Mutating a nanobody against ferroxidase

The target is ferroxidase: MPNFSEETLVNTLNEILEAELSGVVRYTHYSLMIAGPHRIPLVEFMKAQAVESLDHAQQVGEILTGFGGHPSTKIATVEETYEHGIGKILQESVDHERHAIGLYQNLLSLVEGHSVFLEEFSRNQISTEEQHQLELQKMLRDFG

The starting binder is a nanobody, numbered sequentially like the target: EVQLVESGGGLVQAGGSLRLSCVASGISVSGRFMAWYRQPPGNERDWVATIVGLRTLYADSVKGRFTVSRDNAKNTLYLQMNSLEPEDTATYYCWDLATEIWGQGTLVTVSS

Computed backbone of the complex, before any changes:
Amino acid sequence: MPNFSEETLVNTLNEILEAELSGVVRYTHYSLMIAGPHRIPLVEFMKAQAVESLDHAQQVGEILTGFGGHPSTKIATVEETYEHGIGKILQESVDHERHAIGLYQNLLSLVEGHSVFLEEFSRNQISTEEQHQLELQKMLRDFG
Amino acid sequence: EVQLVESGGGLVQAGGSLRLSCVASGISVSGRFMAWYRQPPGNERDWVATIVGLRTLYADSVKGRFTVSRDNAKNTLYLQMNSLEPEDTATYYCWDLATEIWGQGTLVTVSS
């Protein structure tokens, strides 16, 4: 049997859900703010990030409702900075992805040794988010 | 100093295939946010595809038919174009986000 309570698991998953939903808001906002003569590729990139964040939210939500949890309607804070520069947007994106990685690491720590499914899910999500962070960090350095 | 040089354009029959190349100098293509655009005769430049890291994005009009890739050893970006249609006739340009540099373009003509 798992060595963790289902209540703790559901709360951890809801924290992740709230962060992923904030990613939908964040990346949608960036896609609307980006200006410049050749903005379309970056706008499409940010739209893709928003779609992926929604997909991750849905995956987390399916798991927590499978344990009988109630999916949160809260969205983690997206600070309005009014910063429109590409470098600032990229830095904010890196910070968001780092926060998400931390949340999935907390989930992995909770479930490791107790559920193969939840371990594999957690590791796959960490791997995906780490790849996104590396991509954003390279973009940020290329701008410097 | 930074240059992007496209090649591989030409005349092709509808349904055919072409592979375009964009050789970069002054920058490394590795992991960079780069894109292909095209300019149909008498029209504005339209976005075609983007590559960044391991991810690719496509305009709806080319999705499933075109594939963007890169060869870091040759410092070259590619656009594989399959199932070409007359609407794909355009001058194709590669573009780098960070420098905002364009290549000179390569003309693709798709005959019916």
């Amino acid at each position: 049997m798992p060595n963790f309570s289902e209540e703790t698991l559901v709360n951890t998953l809801n924290e992740i859900l709230e962060a992923e939903l904030s990613g939908v808001v964040r990346y949608t906002h960036y896609s609307l703010m980006i200006a410049g003569p050749h903005r379309i590729p970056l706008v499409e990139f940010m739209k893709a990030q928003a779609v992926e964040s929604l997909d991750h939210a849905q995956q987390v939500g399916e798991i927590l409702t499978g344990f009988g949890g109630h999916p949160s309607t809260k969205i983690a804070t997206v600070e309005e900075t009014y910063e429109h520069g590409i470098g600032k947007i990229l830095q904010e994106s890196v910070d968001h992805e780092r926060h998400a990685i931390g949340l999935y690491q907390n989930l992995l720590s909770l479930v490791e040794g107790h559920s193969v499914f939840l371990e594999e899910f957690s590791r796959n999500q960490i791997s995906t988010e780490e790849q996104h962070q590396l991509e954003l960090q390279k973009m940020l350095r290329d701008f410097g | 100093e930074v240059q992007l040089v496209e090649s591989g354009g030409g005349l092709v029959q509808a349904g055919g295939s072409l592979r375009l190349s964009c050789v970069a100098s002054g920058i490394s293509v590795s992991g960079r946010f780069m894109a292909w655009y095209r300019q149909p005769p008498g029209n504005e430049r339209d976005w075609v595809a983007t590559i960044v890291g391991l991810r690719t994005l496509y305009a709806d009009s080319v999705k499933g038919r075109f594939t963007v890739s890169r060869d870091n050893a040759k410092n070259t970006l590619y656009l594989q174009m399959n199932s070409l249609e007359p609407e794909d006739t355009a001058t194709y340009y590669c573009w780098d986000l960070a420098t905002e540099i364009w290549g000179q373009g390569t003309l693709v003509t798709v005959s019916s």

All structures here are modelled, and every effect on binding is predicted from those models rather than measured.

The first step, V52H in the binder's CDR2 loop, is disfavored by the calculation. Val52 packs against the target's Phe45 and Met139. Histidine keeps both and reaches Glu135, and the binder's Trp102 gains a hydrogen bond to target His38, but binder Arg55 loses its packing on Phe45. A polar ring may suit this greasy spot less well than valine does. The starting design remains the parent, the best so far, on which each step builds.

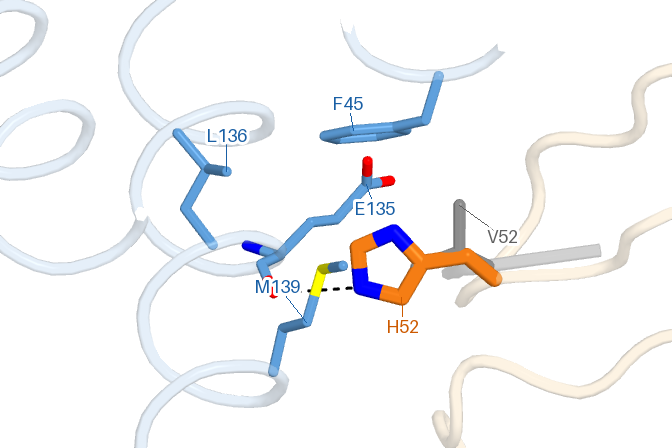
V52H beside target Phe45, Glu135 and Met139, with the old side chain in gray, the new in orange and target residues in blue. In every panel, a dashed line is a polar contact in that particular model; some don't hold up in repeat predictions, and the text doesn't count them.

V52Y/L57I, both in CDR2, underperforms the parent in silico. Tyr52 trades the target's Met139 for Glu135, while Ile57 keeps Phe45 but shifts from Ala48 to Glu44. Binder Arg55 again comes off Phe45. Both positions exchange a nonpolar partner for an acidic one, which plausibly makes for poorer packing, though their effects cannot be separated.

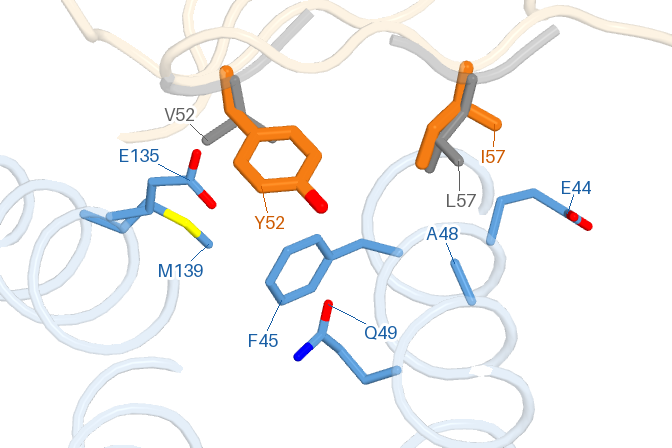
V52Y/L57I with target Glu44, Phe45, Ala48, Glu135 and Met139.

With L57K, the complex is predicted to be strongly destabilized. Leu57 lies on the target's Phe45 and Ala48, and with lysine there the model cannot settle on a reliable binding arrangement. The likely problem is a charge on a hydrophobic patch, even with target Glu44 nearby.

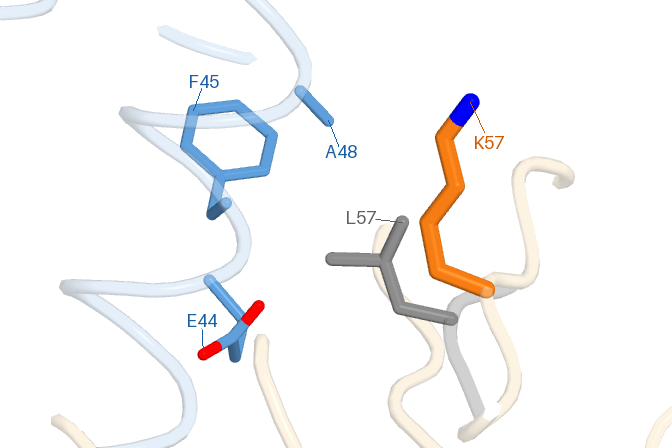
L57K with target Glu44, Phe45 and Ala48.

A35F, in CDR1, makes the nanobody much less likely to bind, by the model. Ala35 sits directly against the target's Pro41. The mutant has no dependable modelled complex to inspect, but a phenyl ring may be hard to fit where a methyl group already makes contact.

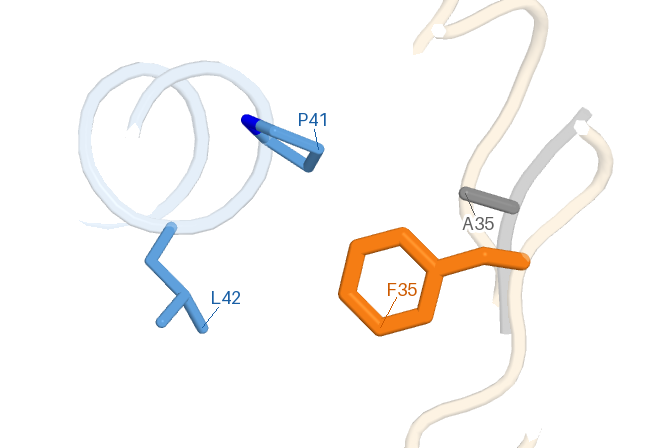
A35F with target Pro41 and Leu42.

The CDR1 pair S30A/R32K is predicted to diminish binding. Lys32 preserves the arginine's packing and salt bridge with target Asp142. Ser30 makes a backbone hydrogen bond to target Lys138, whereas Ala30 has no lasting contact. That bond is the visible loss, although lysine may also be an imperfect substitute for arginine's broad guanidinium group.

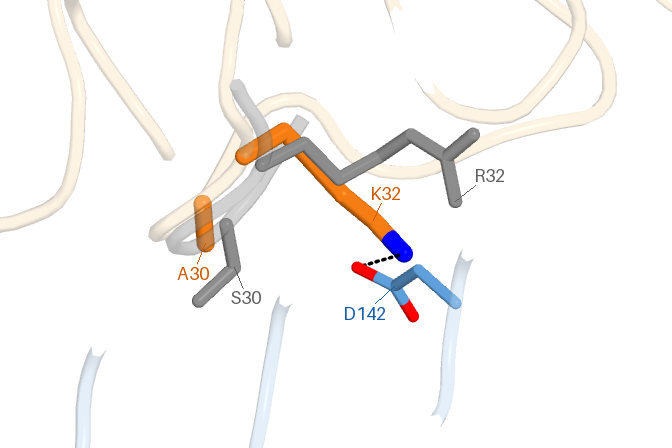
S30A/R32K near target Asp142.

S30N/R32K also underperforms in silico. Lys32 again pairs with the target's Asp142, and Asn30 again lacks the bond to Lys138, so a polar side chain is not enough to restore it. Because both steps include R32K, neither shows which position is responsible.

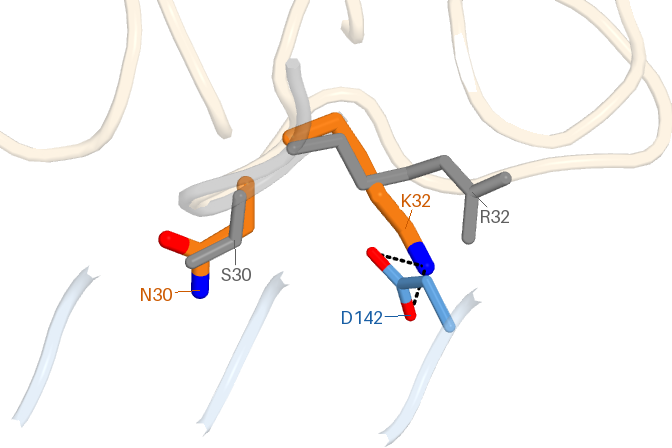
S30N/R32K near target Asp142.

The calculation strongly disfavors S30R/F33Y, another CDR1 pair. In the parent, Phe33 nestles among the target's Pro41, Leu42, Phe45 and Met139, and the mutant yields no trustworthy docked structure. Tyrosine would push a hydroxyl into that nonpolar cluster, and Arg30 would bring positive charge near target Lys138. Either could be the cause.

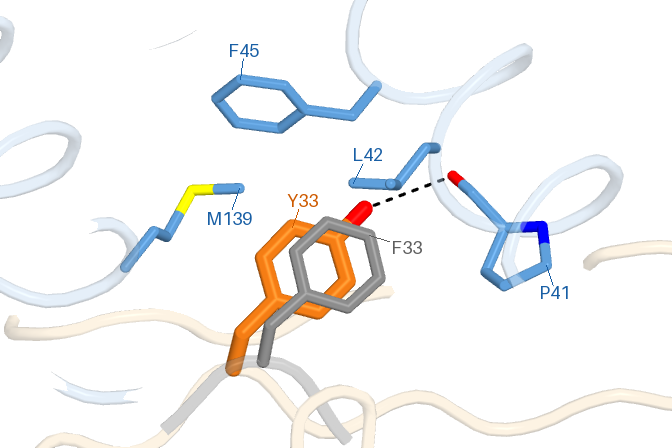
F33Y with target Pro41, Leu42, Phe45 and Met139.

G53F, in CDR2, leaves predicted binding about where it was. Gly53 only grazes the target's Glu135, whereas phenylalanine packs on both Leu134 and Glu135, and binder Leu97 picks up target Leu42. The contacts do not explain why this extra packing brings no benefit. The parent keeps its glycine.

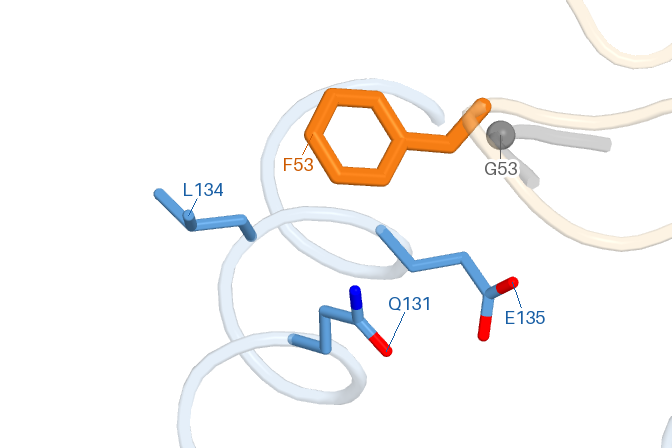
G53F with target Gln131, Leu134 and Glu135.

V29I/L54S performs on a par with the parent in silico. CDR1 position 29 has no persistent target contact as either valine or isoleucine. In CDR2, Ser54 gives up leucine's packing on target Gln131 and hydrogen bonds to Glu135 instead, apparently an even trade. Neither mutation is carried forward.

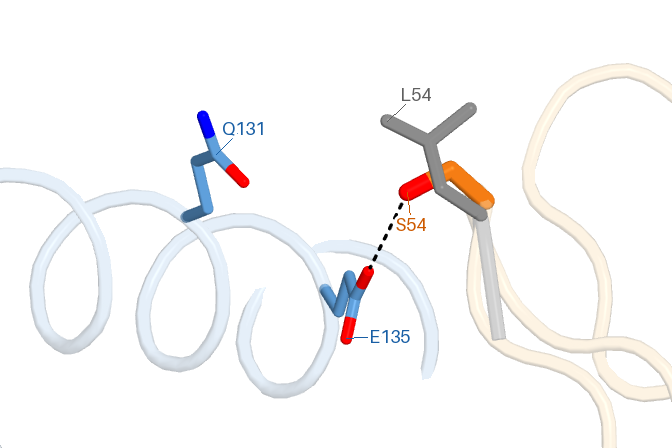
L54S with target Gln131 and Glu135.

R32Y/L57W is predicted to destabilize the complex. Tyr32 rests on the target's Arg141 and forfeits the salt bridge to Asp142. Trp57 covers the same Phe45 and Ala48 that leucine did, while binder Val52 gains Glu135 and Arg55 loses Phe45. The missing charge pair is a plausible cost, and the larger ring finds no new partner to offset it.

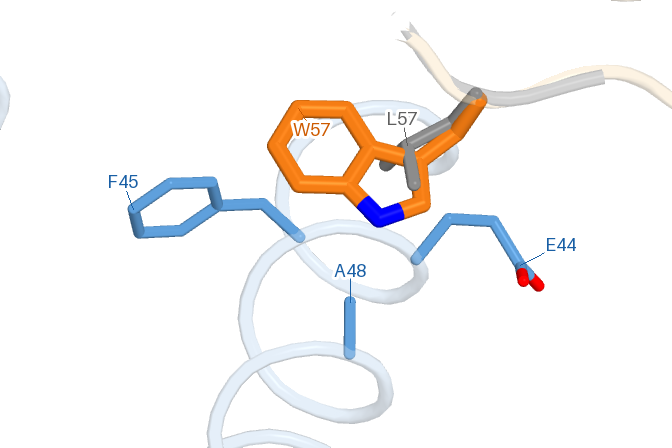
L57W with target Glu44, Phe45 and Ala48.

By the model, the CDR1 pair G31D/F33L is less likely to bind. Asp31 turns glycine's faint contact with target Lys138 into packing and a salt bridge. Leu33 holds on to the target's Pro41, Leu42 and Met139 but no longer reaches Phe45. Binder Thr50 and Leu97 add contacts with Pro41 and Leu42, respectively. It seems these gains cannot replace an aromatic ring in the hydrophobic center.

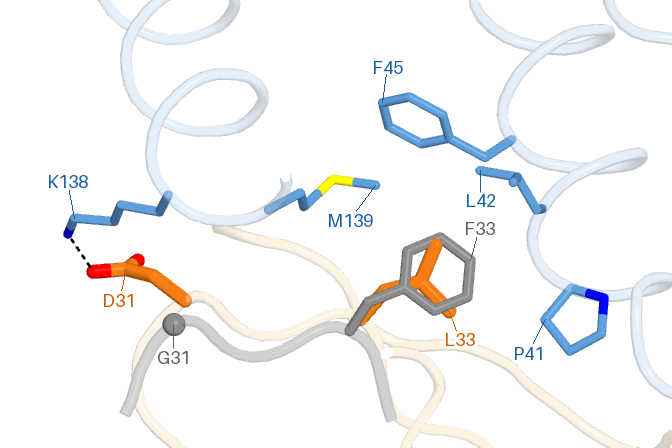
G31D/F33L with target Pro41, Leu42, Phe45, Lys138 and Met139.

G31Y/F33W is predicted to diminish binding sharply. The model finds no convincing placement for this nanobody, so there are no new contacts to compare. Tryptophan may overfill the space Phe33 occupies between the target's Pro41, Leu42, Phe45 and Met139, or tyrosine may disturb the loop where Gly31 approaches Lys138.

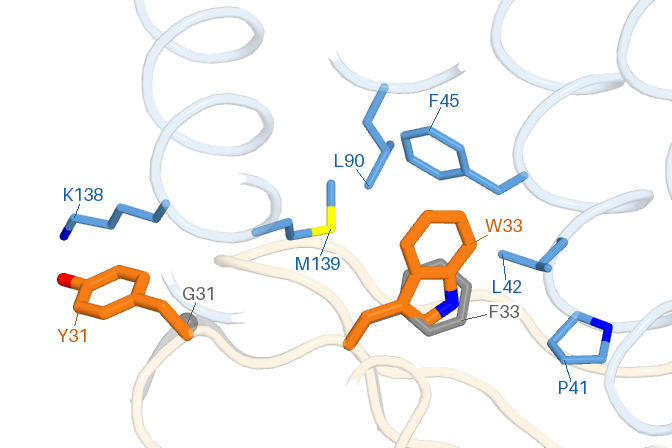
G31Y/F33W with target Pro41, Leu42, Phe45, Lys138 and Met139.

L54F, in CDR2, is favored by the calculation. Leucine packs only on the target's Gln131. Phenylalanine keeps that contact, extends over Leu134 and Glu135, and adds a backbone hydrogen bond to Glu135. A flat ring can lie along the nonpolar stems of glutamine and glutamate, and this position seems to combine the packing and hydrogen bonding that leucine and serine offered separately. The L54F design becomes the parent.

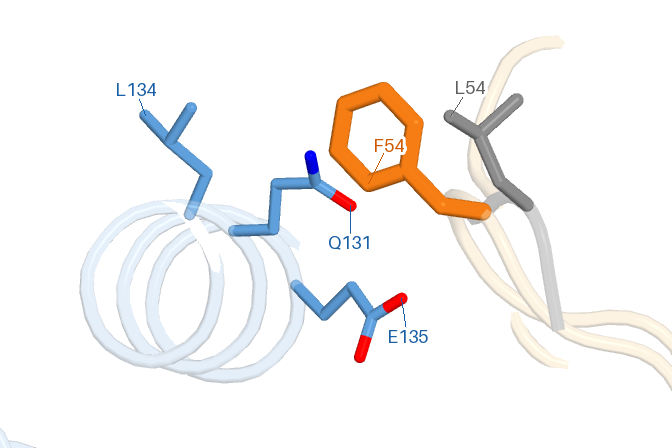
L54F with target Gln131, Leu134 and Glu135.

A35V/W95L, spanning CDR1 and CDR3, is predicted to stabilize the complex. Val35 stays on the target's Pro41, while Leu95 gives up tryptophan's packing on Pro41 and only brushes His38. Binder Phe33 now reaches target Phe143, and binder Arg32 no longer sits close to the like charge of Lys138. In exchange, binder Phe54 loses Leu134, and binder Glu100 loses a salt bridge to target Arg39. Perhaps redistributing bulk around Pro41 lets the nanobody seat better, but the gain belongs to the pair. Both mutations join L54F in the parent.

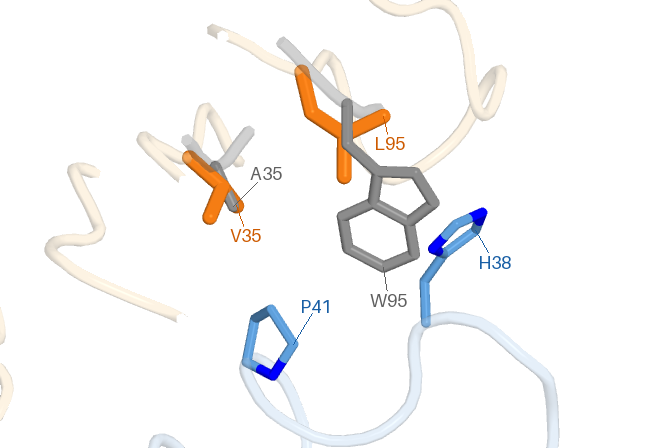
A35V/W95L with target His38 and Pro41.

V35Y falls far behind this parent in silico. Valine's packing on target Pro41 gives way to a complex the model cannot place with any assurance. This echoes A35F, and suggests that even the smaller Leu95 does not let such a ring fit comfortably.

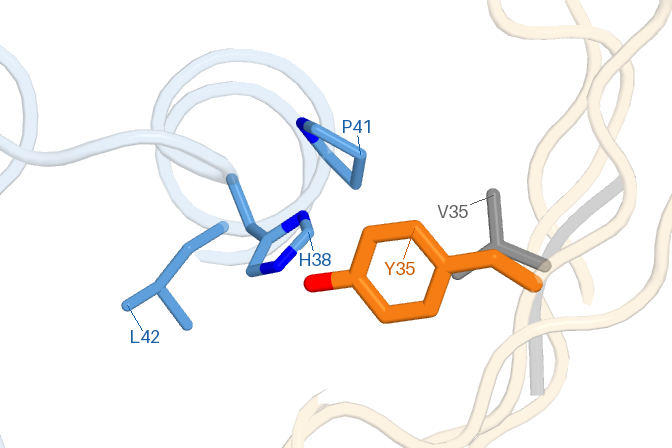
V35Y with target His38, Pro41 and Leu42.

The calculation disfavors V35A/V52F. Ala35 still touches the target's Pro41, but Phe52 keeps only Phe45 and loses Met139. New contacts from binder Thr50, Leu57 and Leu95, to target Pro41, Glu44 and His38 respectively, do not compensate. Every ring tried at position 52 has now been part of a design with weaker predicted binding, hinting that shape matters there and not just polarity. Reverting position 35 may also contribute.

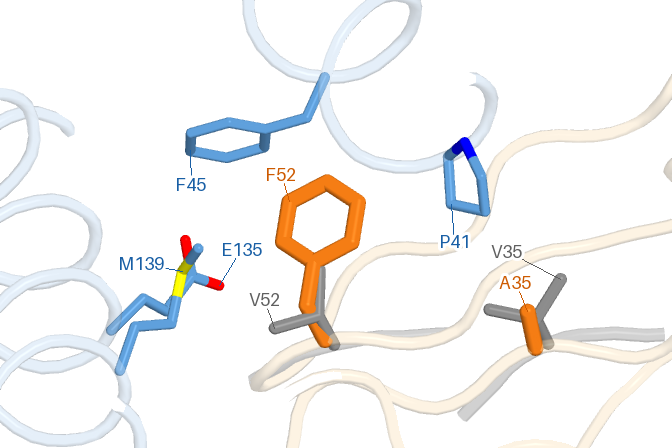
V35A/V52F with target Pro41, Phe45, Glu135 and Met139.

V35W/A98E is less likely to bind than the parent, by the model. Trp35 packs on the target's His38 and Pro41. In CDR3, Ala98 had packed on target Asp142 and Phe143, but Glu98 hardly meets Asp142, whose charge it shares. The binder's contacts rearrange: Leu97 and Thr99 make backbone hydrogen bonds to His38, Tyr37 gains Ile40, Glu100 and Trp102 leave His38, and Phe33 loses Phe143. Charge repulsion could account for some of this. Notably, tryptophan yields a modelled complex where phenylalanine and tyrosine did not, so size alone cannot explain position 35.

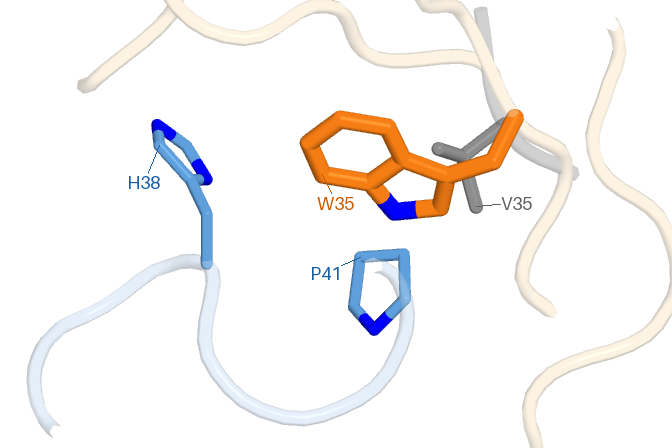
V35W with target His38 and Pro41.

F33I/F54I is predicted to destabilize the complex severely. Ile33 retains the target's Met139 and Phe143 but loses Pro41, Leu42 and Phe45. Ile54 scarcely reaches Gln131 and Glu135, and the backbone hydrogen bond disappears. Binder Leu95 gains packing on target His38, to little effect. Shorter, branched side chains apparently cannot span the surfaces these rings cover.

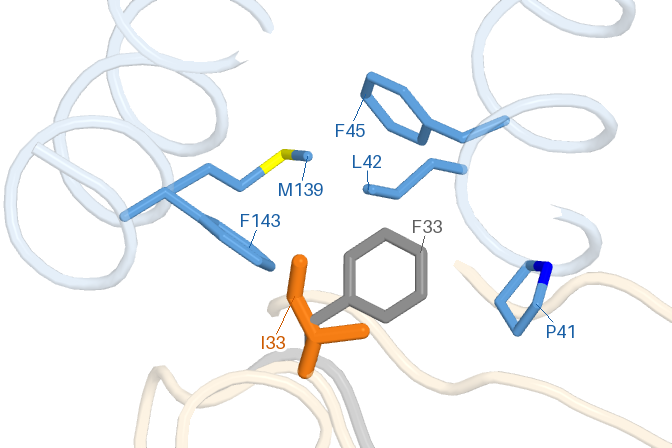
F33I with target Pro41, Leu42, Phe45, Met139 and Phe143.

The best design overall is A35V/L54F/W95L. It outperforms the starting nanobody in silico, and its modelled interface carries moderate confidence.

Its sequence is: EVQLVESGGGLVQAGGSLRLSCVASGISVSGRFMVWYRQPPGNERDWVATIVGFRTLYADSVKGRFTVSRDNAKNTLYLQMNSLEPEDTATYYCLDLATEIWGQGTLVTVSS

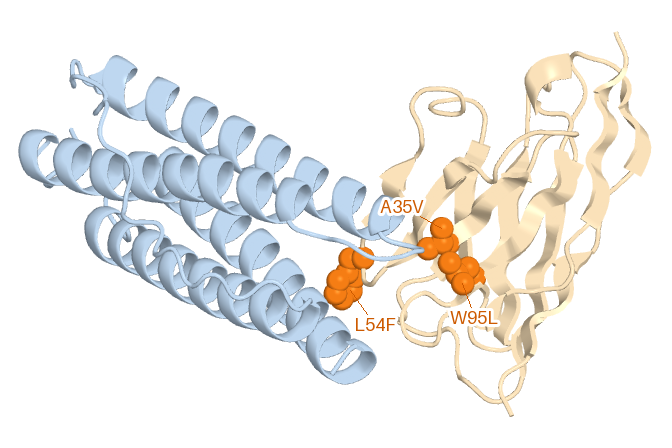
The final complex, with the target in pale blue, the binder in pale orange and the side chains changed from the start as orange spheres.

The predictions favor a binder that closely covers the target's largely helical, hydrophobic patch of Pro41, Leu42, Phe45, Met139 and Phe143. Phenylalanine at binder position 33 spans that patch, and every design replacing it fared worse, though always alongside another mutation. Around it, the model prefers compact nonpolar residues: Val52 on Phe45 and Met139, Leu57 on Phe45 and Ala48, Ala98 by Phe143, and Val35 on Pro41 in combination with Leu95. Framework Tyr37 and Trp47 also pack on Pro41, but were never varied.

At the polar rim, the calculation favors phenylalanine at binder position 54, against the target's Gln131 and Glu135. The best design also keeps positive charges facing the target's acids, with Arg32 on Asp142 and the untested Arg55 on Glu52 and Glu135. The predictions argue against aromatic rings at binder positions 35 and 52, lysine at 57 and, less certainly, an acid at 98. Extra contacts at the edge did not rescue designs that gave up packing in the hydrophobic center.